Scientist: How does an antibody grip a surface that mixes greasy side chains, an exposed strand edge and charges of both signs? That is the problem posed by this PqqD family protein from Omnitrophica bacterium.

The target sequence is: MISKRMCRNEAIAWNVIEDKAVLLDRAEGRAIILNEVGSYIWRSLDTKMAASEIIALVSQHFNSGNIRIEKDIRFFLDELLRRDLIRMEEG

The starting antibody Fv is: VH: QVQLVQSGSEVKKPGASVTVSCKASGYTFSSAIIHWVRQAPGQGLEWIGWIYPGDGETNYGQKFEDRVSMTRETSISTAYMELRSLRSDDTAVYYCLTRNSFFDHLLEYWGQGTLVTVSS VL: DIQMTQSPSTLSASVGDRVTITCRASQTVNNELAWYQQKPGKAPNILIYKASNLGNGVPARFSGGGSGTEFTLTISGLQPDDFATYYCQQTYSDTWTFGQGTKVEIK

Computed backbone of the complex, before any changes:
């Protein structure tokens, strides 16, 4: 109903290596490497953003030619939430 | 990890319908598009369409629009593909698949396939 | 729909050979082009995505090239495990389409 904003979990150690974000996934005890699009999303969360804002930003930046991109981004965000790599905040 | 387990093989007569199921585990079912692809014996791959289980939105290949219905039951993490008005050239192995597109390596998961045989 | 045309349909080669398979799209697909390998009785396995990126666990002897409408899959130093059928696929449009396949056979 309400567009809740997301932000990175500040407890997650991460760095950029060869233009890709590398995150420590404490739930799995291993590093997670994001690709170009995933890294762009992760870095954009320097500020709190709703899913719709992230979708708009990614779609504009990468100029996708298909309607699946919104759903693919929602899946990615849900996976990050499930792993406690990002969190929902109140707007 | 991620698994897609499909229903067993089917033998049908021309004009009948078939429903293939695809049960998912290892990820949040409602969040990921499920694609359906088929392959007739000795032939190439053919995309049928996709369903987004979160809201039930579908997108079908033009060839299949009038004969296919894709549905899901989120409570049991299962997607369904129904193909109606079967013809002998619908004989094929039918696959469900999902993919994760934003990690460094592409993760793509396929069901084991379901053989549907349509014969008189 | 965007039509994908592979050539050749069949290719005979020896272990150690360098082989190249081509894929032509009827209109631009930018870099949204994947390559699959399929062995008899098994589901396809992704080799290359976004034209040139290796899939997980794919040997370095596989490489992808091209953009727009013309794409290649190259196998440098063909191994026995590489005798299979290869498909290109575009994921640019709302409807996926596959090439008709290229069978790589032992000479």
């Amino acid at each position: 109903m309400i567009s809740k904003r997301m932000c990175r979990n500040e407890a997650i150690a991460w760095n950029v290596i060869e233009d890709k974000a590398v995150l420590l996934d404490r739930a799995e005890g291993r590093a997670i490497i994001l690709n170009e699009v995933g890294s762009y999303i992760w870095r954009s969360l320097d500020t709190k953003m709703a899913a719709s804002e992230i979708i708009a930003l990614v779609s504009q930046h990468f100029n996708s030619g298909n309607i699946r991109i919104e759903k693919d981004i929602r899946f990615f965000l849900d996976e990050l939430l499930r792993r406690d790599l990002i969190r929902m905040e109140e707007g | 990890q991620v698994q897609l387990v499909q229903s067993g093989s089917e033998v049908k007569k021309p004009g009948a319908s078939v429903t293939v199921s695809c049960k998912a585990s290892g990820y949040t079912f409602s969040s990921a598009i499920i694609h359906w692809v088929r392959q007739a014996p000795g032939q190439g791959l053919e995309w049928i369409g996709w369903i987004y289980p979160g809201d039930g939105e579908t997108n079908y290949g033009q060839k299949f629009e009038d004969r296919v219905s894709m549905t899901r039951e989120t409570s049991i993490s299962t997607a369904y593909m129904e193909l109606r008005s079967l013809r002998s050239d619908d004989t094929a192995v039918y696959y469900c698949l999902t993919r994760n597109s934003f990690f460094d390596h592409l993760l793509e998961y396929w069901g084991q396939g379901t053989l549907v045989t349509v014969s008189s | 729909d965007i039509q994908m045309t592979q050539s050749p349909s069949t290719l005979s080669a020896s272990v150690g050979d360098r082989v190249t398979i081509t894929c032509r799209a009827s209109q631009t697909v930018n870099n949204e082009l994947a390559w699959y390998q399929q062995k008899p009785g098994k589901a396809p396995n992704i080799l290359i995505y976004k034209a040139s990126n290796l899939g997980n666990g794919v040997p370095a002897r596989f490489s992808g090239g091209g953009s727009g409408t013309e794409f290649t899959l190259t196998i440098s130093g063909l191994q026995p495990d590489d005798f299979a059928t290869y498909y290109c696929q575009q994921t640019y449009s709302d409807t996926w389409t596959f090439g008709q396949g290229t069978k790589v056979e032992i000479k």

Colleague: It has to cover the nonpolar parts while giving the polar groups suitable partners. All the structures and binding effects we discuss are computed, not measured. Numbering is sequential along each chain; H: marks the heavy chain, L: the light, and target residues have no prefix. Each trial is compared with the template, the best design so far.

Scientist: Would a variant with H:I33Y and H:S101L be preferred over the starting template?

Colleague: No, the template is predicted to bind better. In CDR-H1, H:Ile33 rests against Arg68 and Lys71, while the H:Ser101 backbone in CDR-H3 hydrogen-bonds to Asn35. Both replacements are bulkier and might crowd the interface, but the variant has no reliable pose to check.

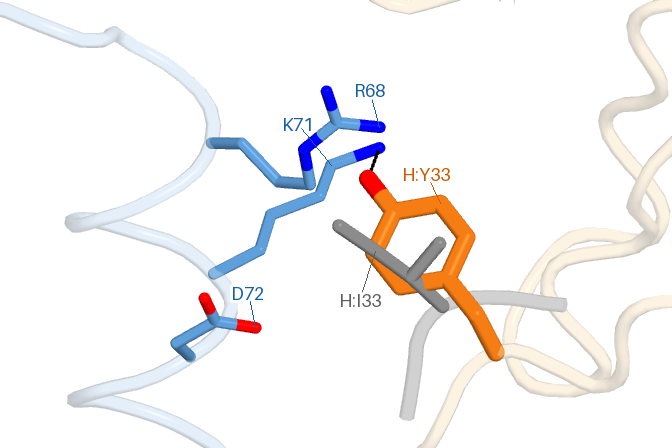
H:I33Y near target Arg68, Lys71 and Asp72, with the old side chain gray, the new one orange and target residues blue. Here and below, any dashes link polar atoms that lie close in one sampled model; some don't hold up in repeat predictions, and the text doesn't count them.

Scientist: I'm worried that H:Y52R with L:Y92L might wreck binding. Should I be?

Colleague: Yes, predicted binding worsens greatly. H:Tyr52 in CDR-H2 lies against Lys71, and L:Tyr92 in CDR-L3 against Gly65. Both rings go at once and the model cannot place the variant with confidence, so this trial doesn't separate their effects.

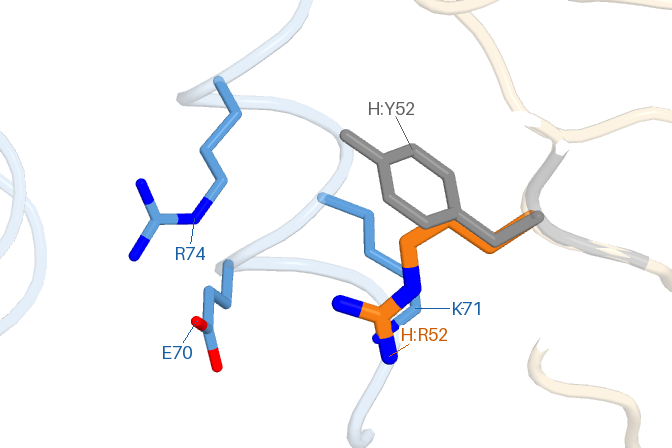
H:Y52R overlaid on the template's pose, near target Glu70, Lys71 and Arg74.

Scientist: Does H:Y52R alone make the association less stable?

Colleague: Yes, much less stable in the prediction, again with an uncertain pose. This swap is therefore enough to do the damage. A tyrosine ring can support a lysine's hydrocarbon stem and suit its charged tip. I infer that this fit matters, and arginine also brings a like charge toward Lys71.

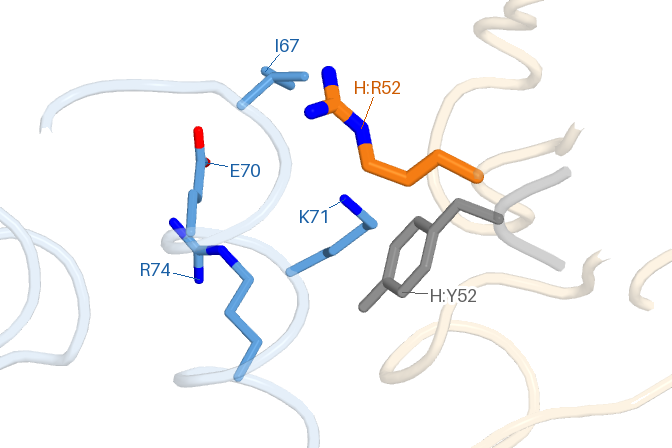
H:Y52R beside target Ile67, Glu70, Lys71 and Arg74.

Scientist: Would H:Y27W plus L:D94S be favored over the template?

Colleague: No, they are predicted to bind about equally, so the template stays. H:Trp27 leans on Phe75 as the tyrosine does. L:Ser94 touches Asn66, giving up the aspartate's contact with Ile67 and its hydrogen bond to that backbone. Elsewhere, H:Asp55 gains a salt bridge to Lys71 and H:Phe103 reaches Glu79, so gains and losses may cancel.

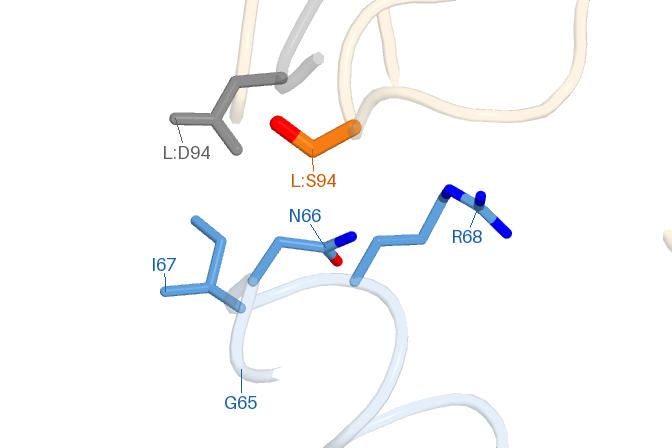
L:D94S among target Gly65, Asn66, Ile67 and Arg68.

Scientist: Should I worry about H:F103Y?

Colleague: No, it should enhance binding greatly, and this variant becomes the template. Like the phenylalanine, H:Tyr103 in CDR-H3 nestles against Ile32, Leu34 and Phe76, its backbone hydrogen-bonded to Asn35. Its neighbor H:Phe102 now also reaches Gly38 and Ile41, and the bridge from H:Asp55 to Lys71 appears. Perhaps the loop seats better, though no bond from the new hydroxyl explains the gain.

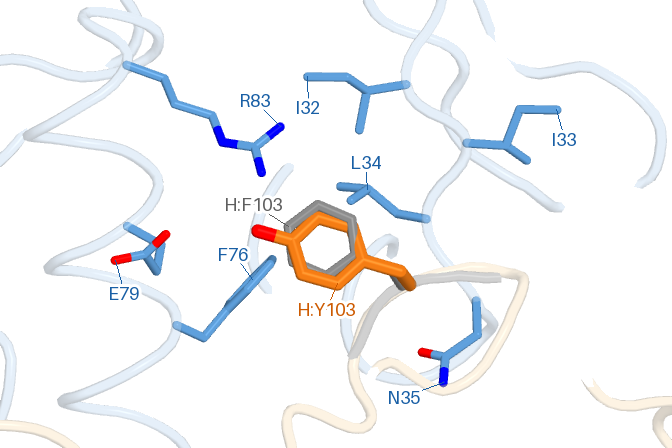
H:F103Y with target Ile32, Leu34, Asn35, Phe76 and their neighbors.

Scientist: Do H:R99Y and H:N100K together destabilize the complex?

Colleague: No, the modelled association becomes more stable, and both swaps join the template. H:Arg99 only grazes Phe75, whereas H:Tyr99 lies against Asp72 and hydrogen-bonds to it. H:Lys100 keeps the asparagine's contact with Phe75 and adds a salt bridge to Glu79. Partnering these helix acids plausibly outweighs losing the H:Asp55 bridge and the H:Ser101 bond to Asn35, though neither swap can take the credit alone.

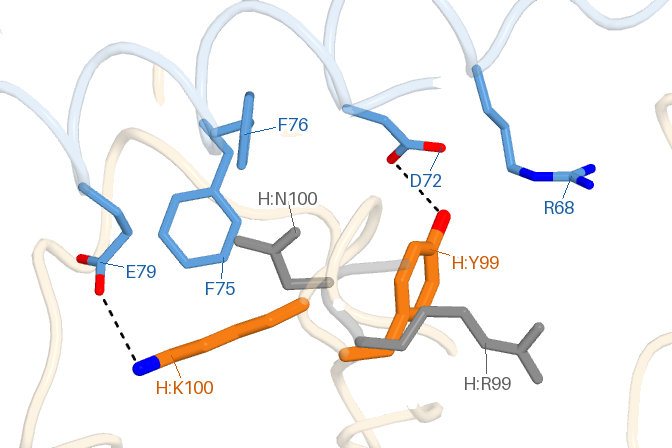
H:R99Y and H:N100K near target Asp72, Phe75, Phe76 and Glu79.

Scientist: Would L:E32Y with L:T91D engage the target better?

Colleague: No, the template is predicted to bind far better. L:Glu32 in CDR-L1 has no lasting contact, while L:Tyr32 meets Ser64 and bonds to the Phe62 backbone. L:Asp91 trades the threonine's backbone bond to Arg68 for one to Asn66, plus a salt bridge to Arg68. H:Tyr52 also gains bonds to Arg68 and Asp72. But H:Tyr27, H:Ser31 and H:Ala32 all leave Phe75, suggesting that the antibody shifts and sacrifices valuable nonpolar contact.

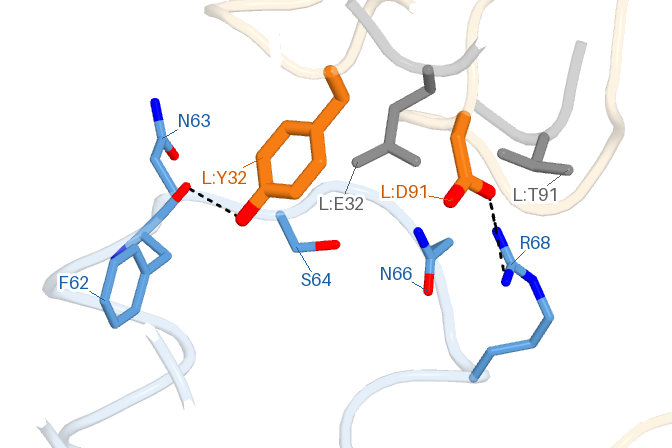
L:T91D and L:E32Y near target Phe62, Ser64, Asn66 and Arg68.

Scientist: Might H:Y103E and L:S93A spoil binding?

Colleague: Yes, it is predicted to suffer badly. L:Ala93 keeps the serine's backbone bond to Arg68. H:Glu103 holds on to Ile32 and Asn35 and bridges to Arg83, but loses Leu34 and Phe76. H:Thr28 gains bonds to Glu79, and H:Glu57 no longer rests against Lys71. My inference is that the new polar links cannot replace a ring on that greasy patch.

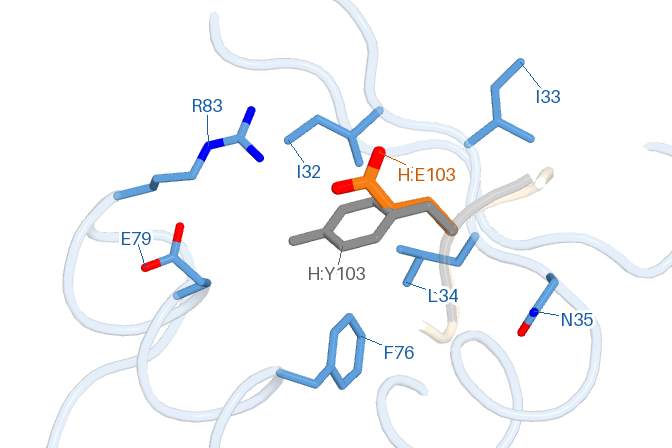
H:Y103E with target Ile32, Leu34, Phe76 and Arg83.

Scientist: Is the association less stable with H:H35F and H:Y52R?

Colleague: Yes, the computed stability falls sharply, and no dependable pose emerges. H:His35 only brushes Arg68 in the template, while H:Tyr52 supports Lys71. Since H:Y52R is already damaging alone, we learn little about the phenylalanine.

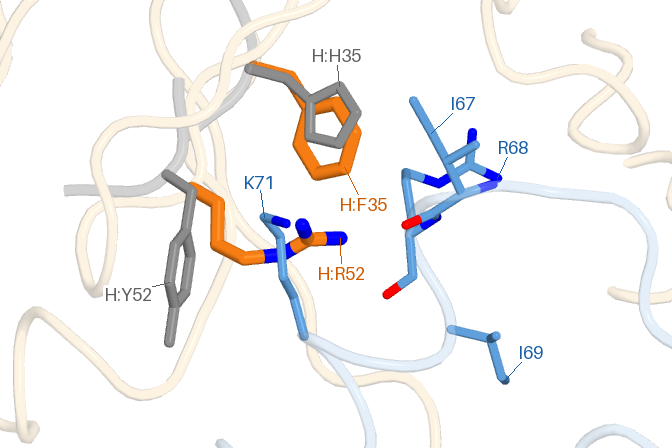
H:Y52R and H:H35F overlaid on the template's pose, near target Ile67, Arg68, Ile69 and Lys71.

Scientist: Would H:F102G plus H:D104E beat the template?

Colleague: No, the template has the better predicted binding. H:Glu104 preserves the aspartate's salt bridge to Lys20 and backbone pairing with Ile33. H:Gly102 still pairs with the Asn35 backbone, but the ring's contacts with Val37, Gly38, Ile69, Asp72, Ile73 and Phe76 vanish. Emptying that largely hydrophobic pocket is the likely cost.

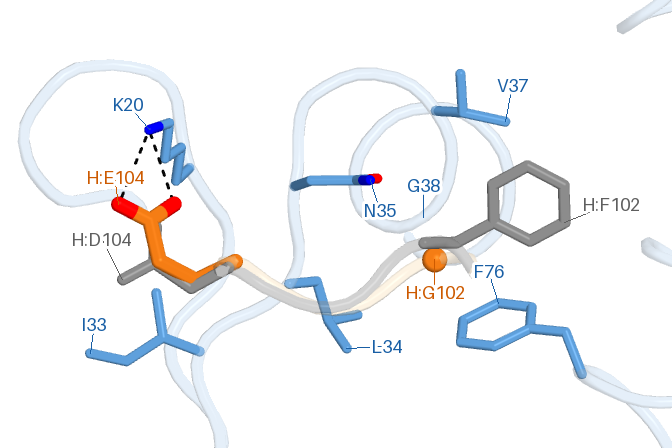
H:F102G and H:D104E near target Lys20, Ile33, Asn35, Val37 and Phe76.

Scientist: Should H:Y52K together with H:Y103K concern me?

Colleague: Yes, binding is expected to be far weaker, and the pose is unresolved. One ring is taken from Lys71, the other from Ile32, Leu34 and Phe76. Flexible, charged lysines probably make poor substitutes, though their shares of the loss are unknown.

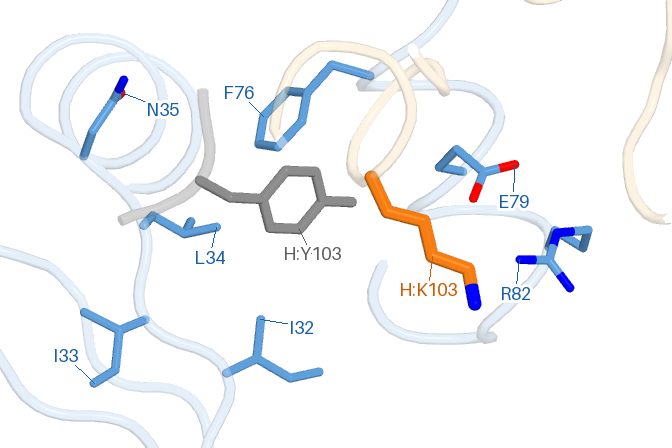
H:Y103K overlaid on the template's pose, near target Ile32, Leu34, Phe76 and Glu79.

Scientist: Do H:T28S and H:Y52M loosen the association?

Colleague: Yes, greatly, according to the prediction, which offers no trustworthy pose. H:Thr28 hydrogen-bonds to Asp78 in the template, and serine retains a hydroxyl that could do so. That makes me suspect the loss of H:Tyr52 from Lys71. Methionine is neutral, so charge repulsion may not be the whole story there.

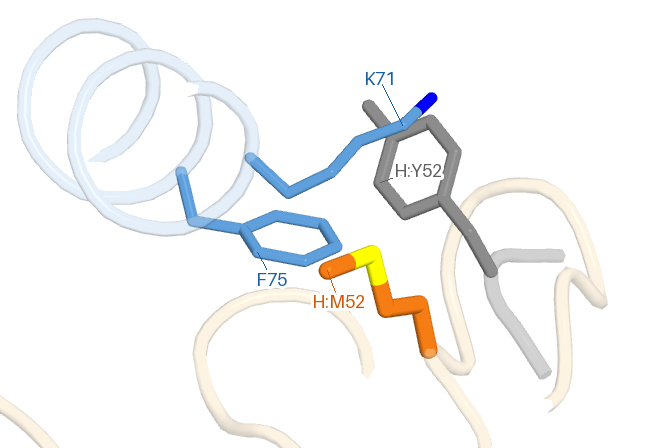
H:Y52M beside target Lys71 and Phe75.

Scientist: Would a variant carrying H:S31P and H:D104G be preferred?

Colleague: No, the template wins by a wide predicted margin, and the variant's placement is uncertain. H:Ser31 touches Phe75 and hydrogen-bonds to Asp78, while H:Asp104 bridges to Lys20 and pairs with the Ile33 backbone. Proline cannot donate a hydrogen bond, and glycine removes the charge and adds flexibility. Either could be responsible.

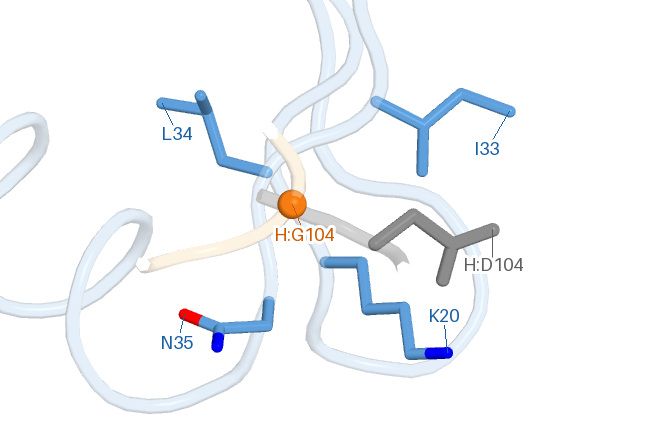
H:D104G near target Lys20, Ile33, Leu34 and Asn35.

Scientist: Is there reason to fear H:S31N with H:S101T?

Colleague: No, they seem to leave predicted binding alone, and we keep the template. H:Asn31 retains the Phe75 contact and the hydrogen bond to Asp78, sitting more snugly against that acid. H:Ser101 skims Asp72 and Phe76, whereas H:Thr101 settles against Asp72. These modest polar replacements apparently do much the same job.

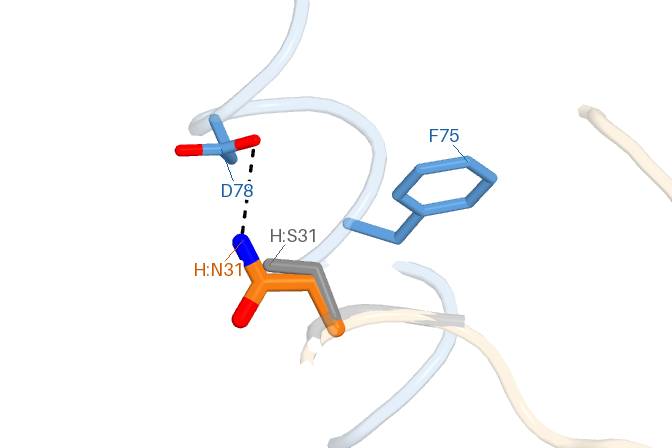
H:S31N beside target Phe75 and Asp78.

Scientist: Does the complex lose stability with H:T28N and H:H105Q?

Colleague: No, it is predicted to gain stability, and the template takes both swaps. H:Asn28 hydrogen-bonds to Asp78 just as the threonine does, and neither histidine nor glutamine at H:105 makes lasting contact with the target. The contacts don't explain this gain or say which swap supplies it.

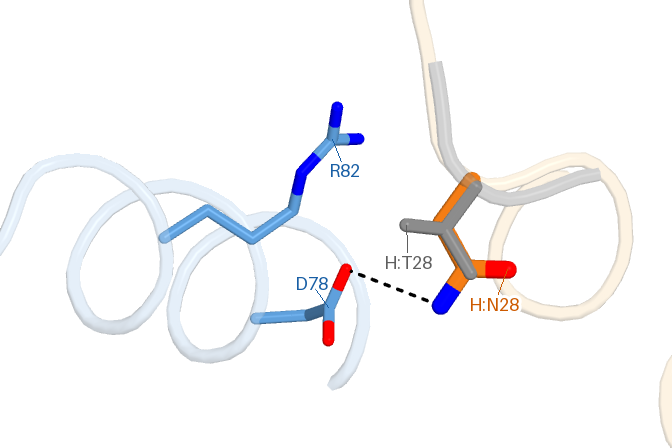
H:T28N near target Asp78 and Arg82.

Scientist: Would H:I33P plus H:Y103Q be chosen over the template?

Colleague: No, the variant is predicted to bind far worse and has no convincing pose. Proline replaces the isoleucine lying against Arg68 and Lys71, and may distort the backbone. Glutamine puts a polar amide where the ring covers Ile32, Leu34 and Phe76. Both changes plausibly hurt.

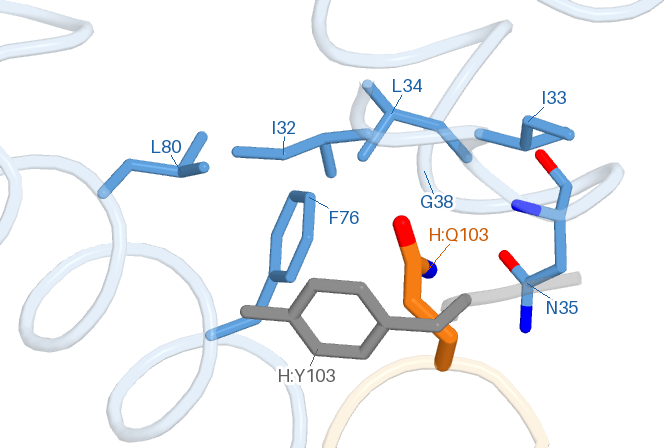
H:Y103Q with target Ile32, Leu34, Phe76 and Leu80.

Scientist: I'm uneasy about H:Y52W with L:D94Y. Should I be?

Colleague: Yes, modelled binding drops steeply. H:Trp52 still meets Lys71, and L:Tyr94 keeps the aspartate's interactions with Ile67 while adding contact with Arg68. However, H:Ile33 loses Arg68, and H:Trp50 loses both Ile67 and Arg68. H:Ser101 moves against Asp72, and H:Lys100 nears the like-charged Arg82. The bulkier side chains may be displacing well-fitted neighbors, but I can't say which matters more.

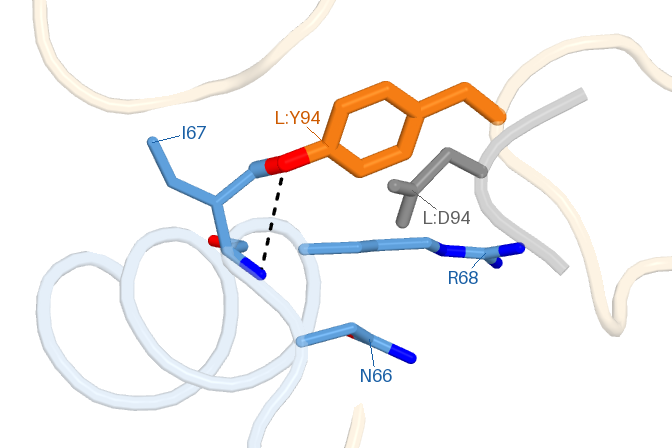
L:D94Y beside target Asn66, Ile67 and Arg68.

Scientist: Do H:F102S and L:S93G make the association less stable?

Colleague: Yes, far less stable as computed, with no pose to rely on. Serine is too small and polar to fill the H:Phe102 pocket around Val37, Ile41, Ile69, Ile73 and Phe76. L:Ser93 bonds to Arg68 through its backbone, which glycine could still do, though less rigidly. I suspect mainly the missing ring.

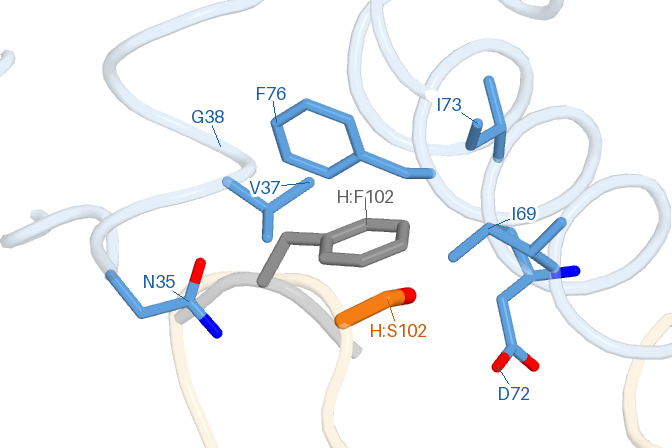
H:F102S among target Asn35, Val37, Ile69, Ile73 and Phe76.

Scientist: Which design comes out best overall?

Colleague: The one carrying H:F103Y, H:R99Y, H:N100K, H:T28N and H:H105Q. It is predicted to bind far better than the start, with a confidently modelled interface.

Its sequence is: VH: QVQLVQSGSEVKKPGASVTVSCKASGYNFSSAIIHWVRQAPGQGLEWIGWIYPGDGETNYGQKFEDRVSMTRETSISTAYMELRSLRSDDTAVYYCLTYKSFYDQLLEYWGQGTLVTVSS VL: DIQMTQSPSTLSASVGDRVTITCRASQTVNNELAWYQQKPGKAPNILIYKASNLGNGVPARFSGGGSGTEFTLTISGLQPDDFATYYCQQTYSDTWTFGQGTKVEIK

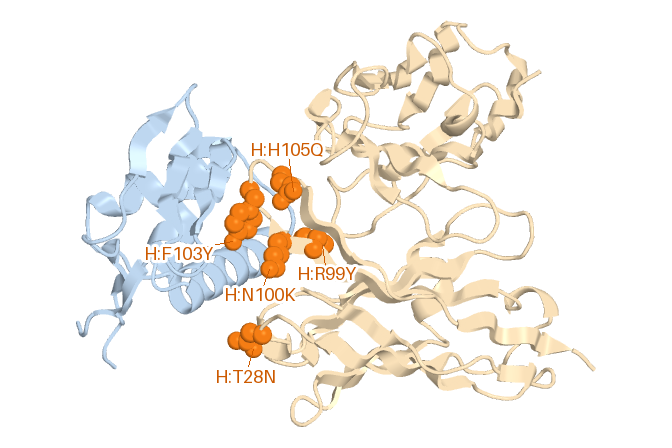
The whole final complex, with the target pale blue, the binder pale orange and side chains that differ from the start as orange spheres.

Scientist: So what does this target want from a binder?

Colleague: The predictions favor an aromatic core in CDR-H3: H:Phe102 in the pocket between the target's helices, and H:Tyr103 over Ile32, Leu34 and Phe76. The loop's backbone should bond to Ile33 and Asn35, with an acid at H:104 facing Lys20. H:Tyr99 and H:Lys100 are favored as a pair, partnering Asp72 and Glu79.

Around that core, they favor keeping CDR-H1 against Phe75, with small hydrogen-bond donors at H:28 and H:31 for Asp78. H:Ile33, H:Trp50 and H:Tyr52 cradle the stretch from Ile67 to Lys71, H:Glu57 supplies an opposite charge for Lys71, and CDR-L3 bonds to Ile67 and Arg68.

Every variant that replaces H:Tyr52, shrinks H:Phe102 or makes H:103 nonaromatic is predicted to bind worse, although most carry a second swap. The models argue against those changes, against bulk that displaces neighbors, and against gaining a salt bridge at the expense of nonpolar contact.